Q: The target is the addiction module toxin RelE from Cyclobacteriaceae: MKVNVQLSKEAENDVLESFRWYESAKKGLGDEFLERLDFALNVIGENPVAYSFRYKKLVRAYPMNQFPFLILYIVKEGFVDVISIFHTSQNPKVWKKRI

The starting nanobody, numbered sequentially along its chain, is: QVQLVESGGGLVQPRGSLRLSCAASGFTFMLYAMSWYRQAPGKEREMVSTISFAGGSTNYSDSVKGRFTISRDNAKNTVYLHMNSLKPEDTAVYYCNAPNREDIPWGQGTQVTVSS

A model of the two together, with the target as the first chain:
Amino acid sequence: MKVNVQLSKEAENDVLESFRWYESAKKGLGDEFLERLDFALNVIGENPVAYSFRYKKLVRAYPMNQFPFLILYIVKEGFVDVISIFHTSQNPKVWKKRI
Amino acid sequence: QVQLVESGGGLVQPRGSLRLSCAASGFTFMLYAMSWYRQAPGKEREMVSTISFAGGSTNYSDSVKGRFTISRDNAKNTVYLHMNSLKPEDTAVYYCNAPNREDIPWGQGTQVTVSS
Repeated sequence: MKVNVQLSKEAENDVLESFRWYESAKKGLGDEFLERLDFALNVIGENPVAYSFRYKKLVRAYPMNQFPFLILYIVKEGFVDVISIFHTSQNPKVWKKRI
Repeated sequence: QVQLVESGGGLVQPRGSLRLSCAASGFTFMLYAMSWYRQAPGKEREMVSTISFAGGSTNYSDSVKGRFTISRDNAKNTVYLHMNSLKPEDTAVYYCNAPNREDIPWGQGTQVTVSS
């Protein structure tokens, strides 16, 4: 059974920032980023526990293949809470304060 | 102000077609999955179809699968429901909303009536 996957407000802002950055680099690249993210979120919803913990036994990470991002999420009762769309070159403290 | 406005309903003959639209404003539409729901008189509102935010995944209830098609245009902040092969059982008020976002208020809906 597919689990609902929700972006937190902070994760929504992460997506918007990355979208704008990719669009400024090349028109249409932001749309490609969104398509890959959408695919990844659907995969997570199909089996949320398939991906390894990144922080304690709480935060899991899904590595996006074509973009240097991790989708960081917590499995909650009845849904998945995506807390960050994290660029792998950034400081992890960015998302650790969202817990 | 978050707002969802449904349109495109009407009276149609059996086996007819309609295209519903839902215009969204006041939130970042392109980041939300969207669903169509319907409510017949005296019945609970039921989910009809869902589309992921980039459009890569769609789902349909068994009662409409093969007849209805959900789509979206993120540049226009709009989600659509293309309804074909309509039956009297499809008569209802149709609504859009974002599943799992209880903070998005329901619109007024759009009435679809399929003559018997």

A: Every structure here, and the effect of every sequence change, is inferred from computation rather than measured.

Q: Does Ser52Gln + Gly55Asp give better predicted affinity than the starting sequence?

A: No, poorer. In CDR2, Ser52 hydrogen-bonds to the target's Asp38, and Gly55 grazes it. The variant has no reliable pose, but a new negative charge beside that aspartate may be unwelcome.

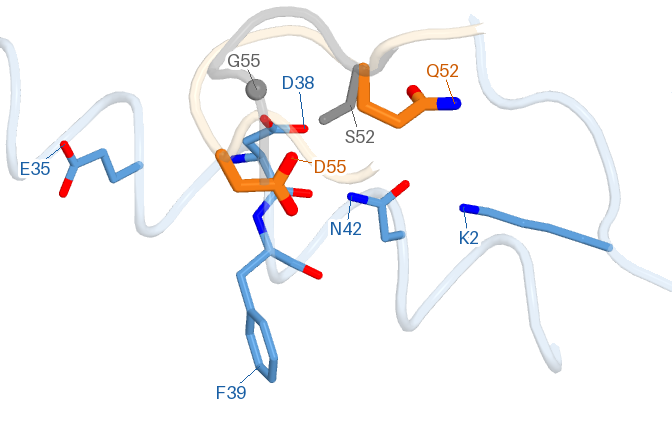
Ser52Gln + Gly55Asp on the parent's pose near target Glu35 and Asp38, with old side chains gray, new ones orange and target residues blue. These views use one predicted model apiece and draw its polar contacts as dashes; the text follows the consensus of the predictions, so the two can differ.

Q: Does Leu31Asn + Phe53Tyr compromise predicted binding?

A: Yes, severely. CDR1's Leu31 rests against target Glu12 and Val15, and Phe53 against target Leu34, Leu37, Asp38 and Leu41. Both swaps add polarity to largely greasy contacts, a possible reason no convincing pose emerges.

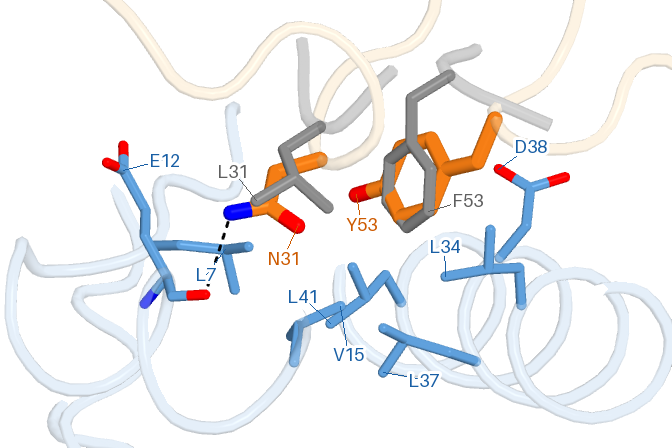
Leu31Asn + Phe53Tyr near target Val15, Leu34 and Leu37.

Q: Is Tyr32Arg tolerated without loss of predicted affinity?

A: No, affinity is lost. Tyr32 lies against target Glu12 and hydrogen-bonds to it. Arginine could in principle pair with that acid, but its placement is too uncertain to explain the loss.

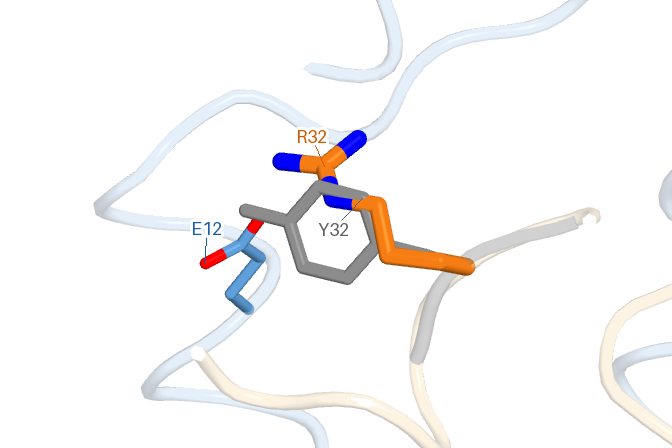
Tyr32Arg on the parent's pose, beside target Glu12.

Q: Is modelled binding enhanced by Gly55Tyr + Asn100Leu?

A: No, greatly diminished, with no dependable pose. Leucine cannot make the side-chain hydrogen bond that CDR3's Asn100 can offer target Asn4, and tyrosine may crowd the turn at binder position 55. Either could be responsible.

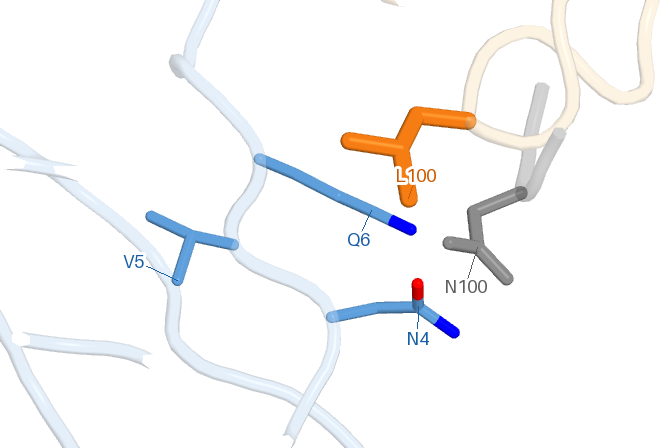
Asn100Leu on the parent's pose, near target Asn4.

Q: Does Ser52Lys + Ala54Ser bring better predicted affinity?

A: No, about equal. The binder shifts, and Lys52 finds no lasting partner in place of the bond to target Asp38. Ala54 sits against target Leu34, Glu35 and Asp38, whereas Ser54 only brushes the acids, and Phe53 leaves target Leu37. These losses don't explain the level result.

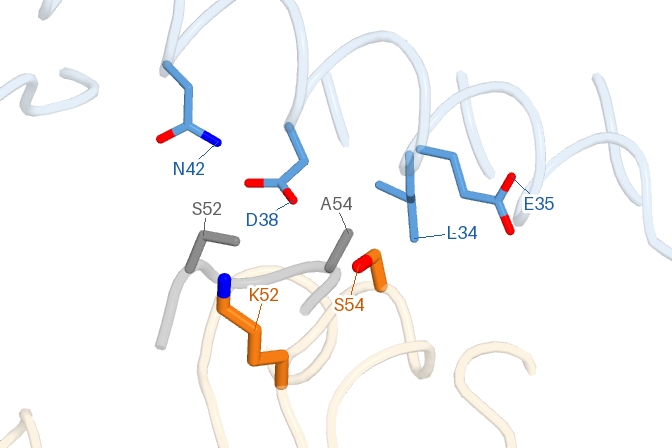
Ser52Lys + Ala54Ser near target Glu35 and Asp38.

Q: Does Thr28Trp + Gly55Tyr compromise expected binding?

A: Yes, badly. Thr28 in CDR1 leans on target Leu16, and Gly55 skims target Asp38. Two large rings may not fit there, though the variant cannot be placed well enough to tell.

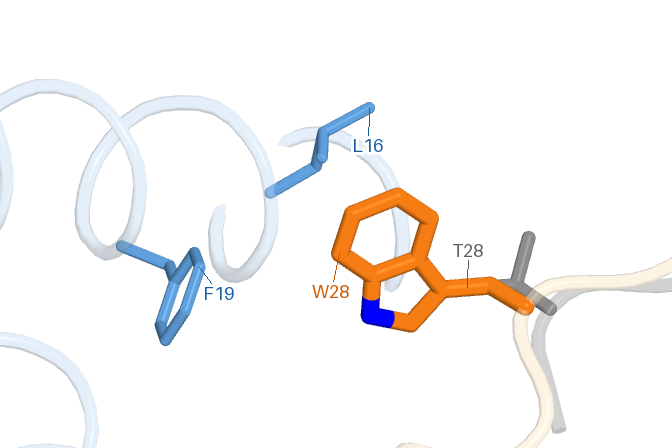
Thr28Trp near target Leu16 and Phe19.

Q: Is Leu31Gln + Gly55Tyr tolerated in the predictions?

A: No, much affinity is lost and the pose is unresolved. Glutamine puts a polar amide where leucine covers target Val15. Every pairing with Gly55Tyr so far fares badly, making it a suspect, but none isolates it.

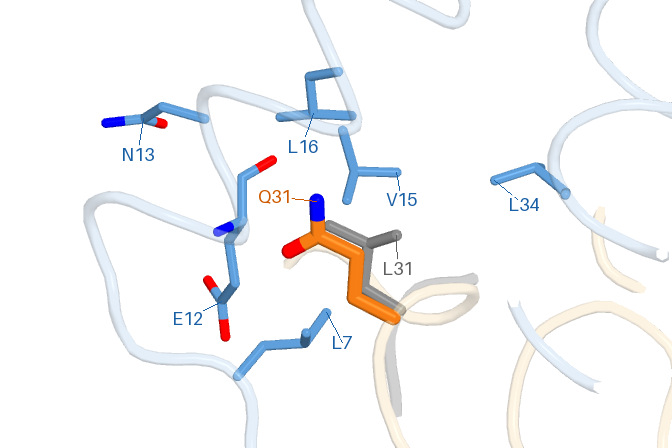
Leu31Gln on the parent's pose, near target Glu12 and Val15.

Q: Is predicted binding enhanced by Gly56Thr?

A: Yes, enhanced. Gly56 in CDR2 hardly reaches target Asp38. Threonine settles against Glu35 and Asp38 on the target helix, hydrogen-bonding to Asp38 through both backbone and side chain. A small hydroxyl-bearing residue seems to suit this acidic patch, and the variant becomes the parent sequence.

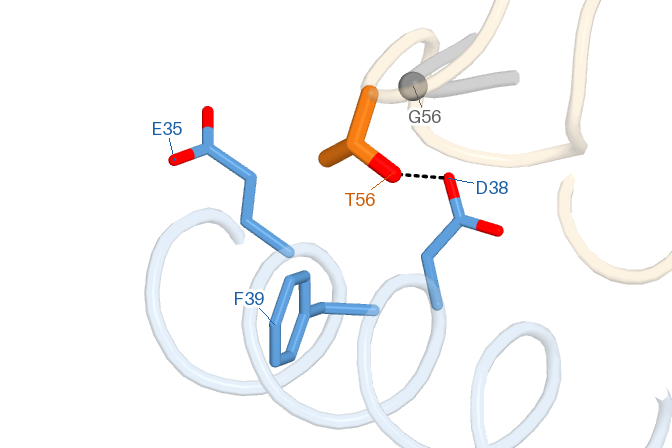
Gly56Thr beside target Glu35 and Asp38.

Q: Does Ala54Ser alone give better predicted affinity than this parent?

A: No, poorer. Serine keeps alanine's contacts and adds a hydrogen bond to target Asp38, but the binder's Gly55 and Thr56 lose theirs to that residue. The new bond apparently comes at its neighbors' expense in this pose.

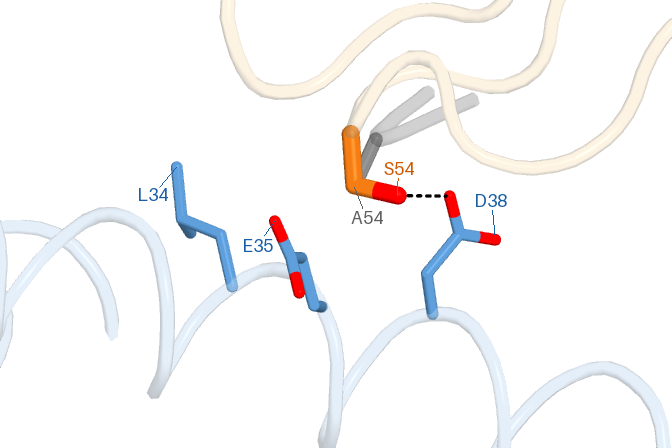
Ala54Ser beside target Leu34, Glu35 and Asp38.

Q: Does Met30Ile + Phe53Met compromise modelled binding?

A: No, it's an improvement, and both swaps join the parent sequence. Ile30 adds target Leu16 to the Phe19 and Leu34 that Met30 touches. Met53 keeps target Leu37 and Asp38 while trading Leu41 for Leu34.

The binder also shifts. Its Thr28 bonds to target Glu12, its Leu31 reaches target Leu7, and its framework Asn74 meets target Phe19, while Ser52 and Ala54 let go of target Asp38. Better hydrophobic fit plausibly outweighs the lost hydrogen bonds, though neither swap can take sole credit.

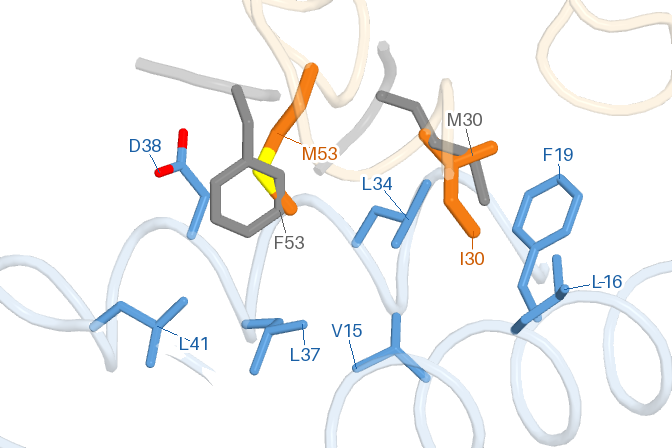
Met30Ile + Phe53Met among target Leu16, Phe19, Leu34 and Leu37.

Q: Is Leu31Phe + Ala54Ile tolerated without loss of expected affinity?

A: No, it falls sharply, leaving no trustworthy pose. Leu31 now nestles among target Leu7, Glu12 and Val15, and Ala54 against target Leu34 and Glu35. Both replacements are hydrophobic but larger, so crowding is plausible.

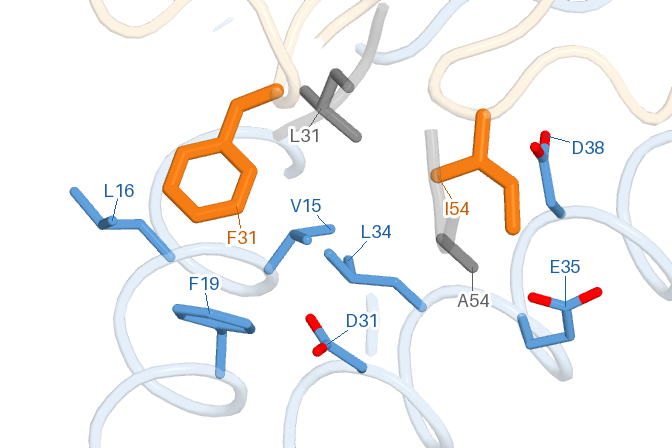
Leu31Phe + Ala54Ile near target Val15, Leu34 and Glu35.

Q: Is predicted binding enhanced by Leu31Asp?

A: No, greatly diminished. The pose is uncertain, but aspartate would remove the nonpolar cover from target Leu7 and Val15 and put a like charge beside Glu12. This lone swap suggests that the leucine matters.

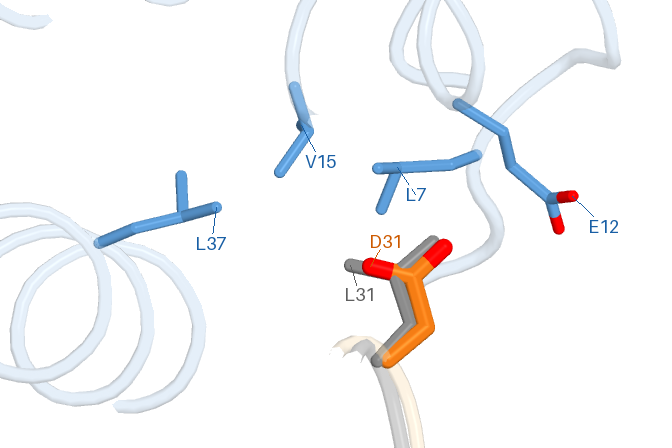
Leu31Asp on the parent's pose, near target Leu7, Glu12 and Val15.

Q: Does Ile30Tyr + Ala54Arg give better predicted affinity?

A: No, far poorer. Arg54 forms salt bridges with target Asp31 and Glu35, but the binder shifts and Tyr30 holds only target Leu34, losing Leu16 and Phe19. The contacts of binder Thr28 with target Glu12 and binder Asn74 with target Phe19 go too. The new charge pairs seem unable to compensate.

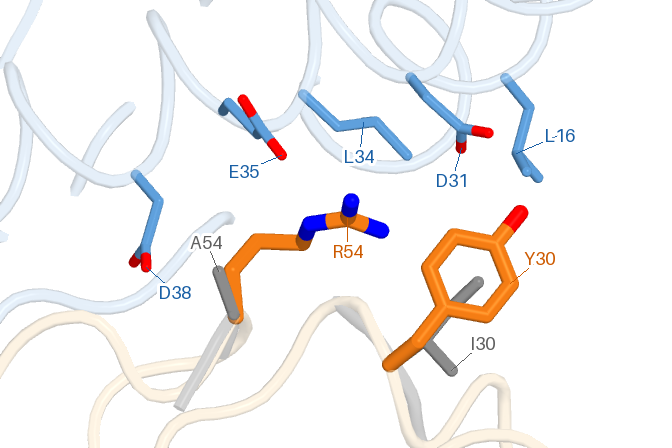
Ile30Tyr + Ala54Arg near target Asp31, Leu34 and Glu35, with the parent laid onto the new pose.

Q: Does Ile30Val + Ala54Lys compromise predicted binding?

A: Yes, heavily. Lys54 pairs with target Asp31, and CDR2 gains hydrogen bonds to target Asp38 as the pose moves. Yet Val30 also keeps only target Leu34, and binder Leu31 loses target Leu7. Again, polar gains appear a poor trade for hydrophobic contact.

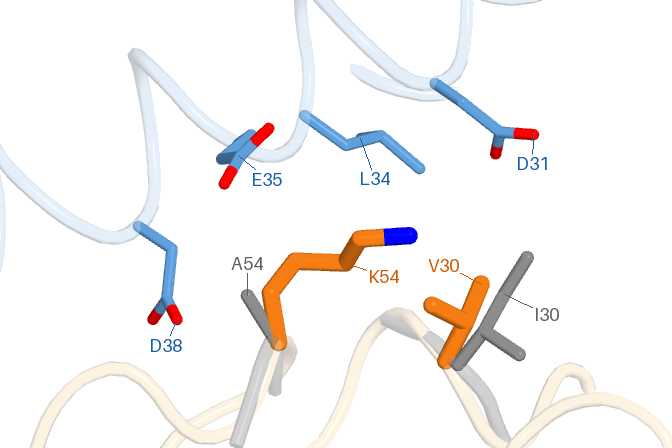
Ile30Val + Ala54Lys near target Asp31 and Leu34, with the parent laid onto the new pose.

Q: Is Ala54Val tolerated in the model?

A: No, predicted affinity drops steeply. Valine touches the same target Leu34 and Glu35, while binder Thr56 loses Glu35. That small change hardly explains so large a drop, though it hints that there is little room for branching.

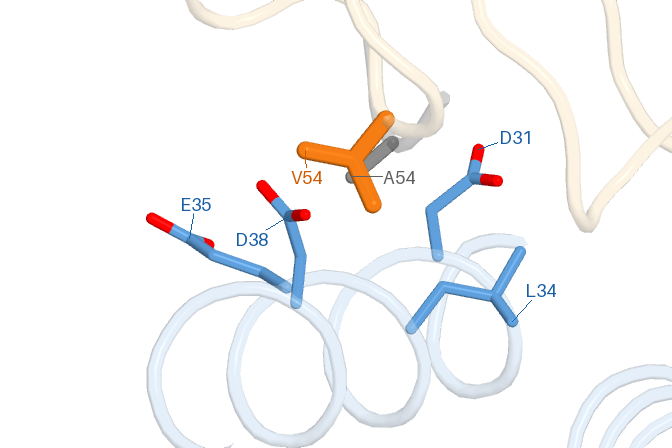
Ala54Val beside target Leu34 and Glu35.

Q: Is expected binding enhanced by Ala54Ser + Asp103Gly?

A: Yes, enhanced, and both enter the parent sequence. The contacts don't show why: Ser54 touches target Leu34 and Glu35 as alanine does, and CDR3 position 103 has no stable contact either way. Removing a negative charge might help against an acidic surface, or serine might suit the pose adopted since its earlier solo step.

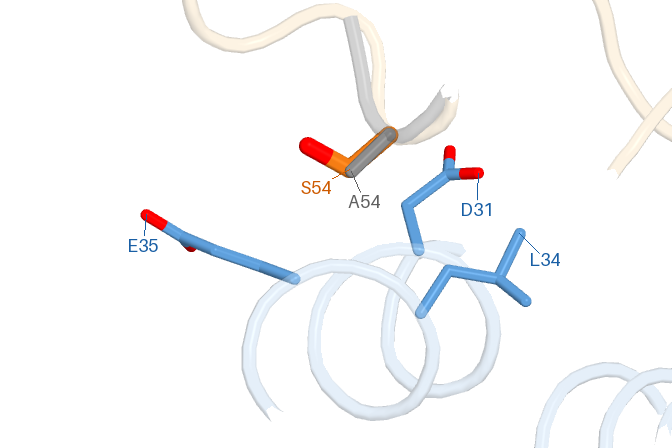
Ala54Ser near target Asp31, Leu34 and Glu35.

Q: Does Tyr32Ala + Thr58Pro give better predicted affinity?

A: No, about equal, so the parent stays. Tyr32 by now only grazes target Glu12, and alanine drops that contact while binder Arg101 gains a salt bridge to the same acid. Neither threonine nor proline at binder position 58 engages the target consistently.

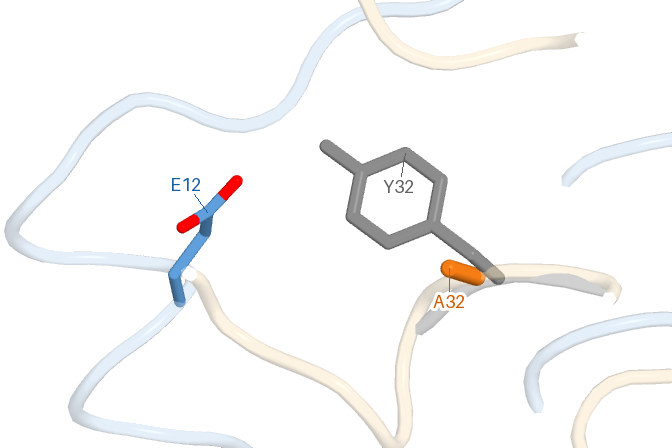
Tyr32Ala near target Glu12.

Q: Does Leu31Phe + Tyr32Val compromise modelled binding?

A: Yes, drastically, and no firm pose appears. Since Tyr32 looks dispensable in this parent, suspicion falls on the rigid ring replacing leucine among target Leu7, Glu12 and Val15, although valine may contribute.

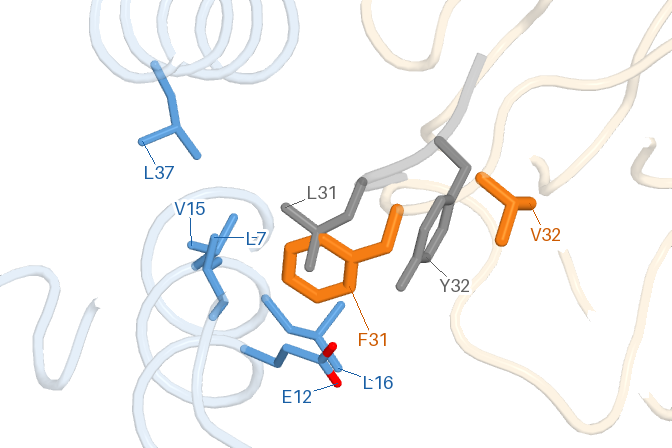
Leu31Phe + Tyr32Val near target Leu7, Glu12 and Val15.

Q: Is Tyr32Ala + Ser52Arg tolerated without loss of predicted affinity?

A: Yes, with affinity about unchanged, and neither swap is kept. Arg52 forms a salt bridge with target Asp38, where serine has no lasting contact. Ala32 gives up target Glu12, which again pairs with binder Arg101. Exposed salt bridges may gain little over solvation by water.

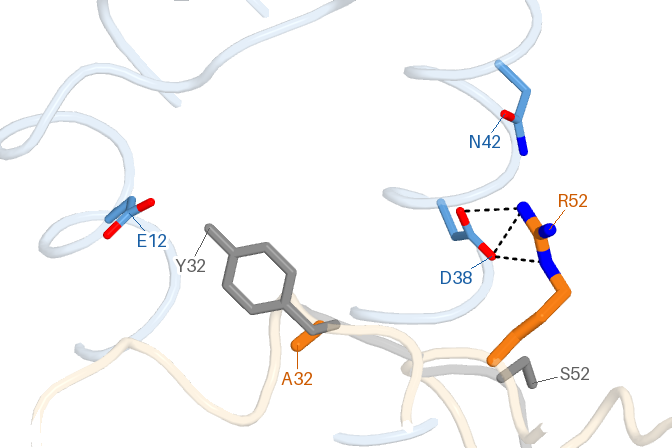
Tyr32Ala + Ser52Arg near target Glu12 and Asp38.

Q: Which design comes out best overall?

A: The one carrying Met30Ile + Phe53Met + Ala54Ser + Gly56Thr + Asp103Gly, with a confidently modelled interface and far better predicted binding than the start: QVQLVESGGGLVQPRGSLRLSCAASGFTFILYAMSWYRQAPGKEREMVSTISMSGTSTNYSDSVKGRFTISRDNAKNTVYLHMNSLKPEDTAVYYCNAPNREGIPWGQGTQVTVSS

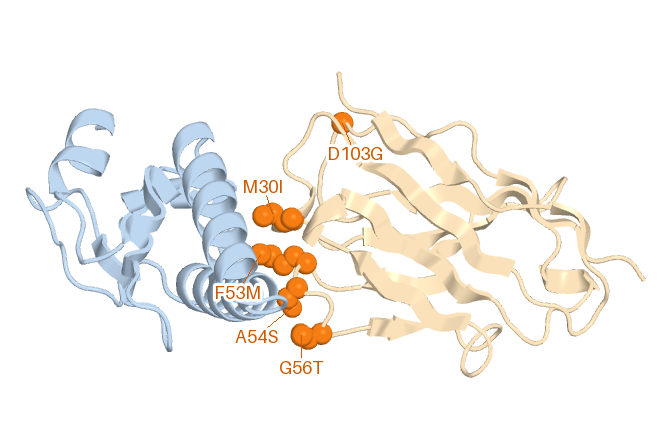
The final complex, with the target pale blue, the binder pale orange and the changed side chains as orange spheres.

Q: What does this target want from a binder?

A: The predictions favor medium-sized nonpolar side chains on its mostly helical hydrophobic patch. Binder Ile30 covers target Leu16, Phe19 and Leu34; binder Leu31 meets target Leu7, Glu12 and Val15; and binder Met53 lies against target Leu34, Leu37 and Asp38.

Along the acidic rim they favor small, uncharged residues: binder Ser54 and Thr56 against target Glu35, with hydrogen bonds from binder Thr28 to target Glu12 and from binder Asn74 to target Asp31.

They disfavor replacing binder Leu31, going larger than alanine or serine at 54, and, less certainly, replacing Gly55. Added salt bridges bring no clear gain, and designs that give up hydrophobic contact while making them fare far worse.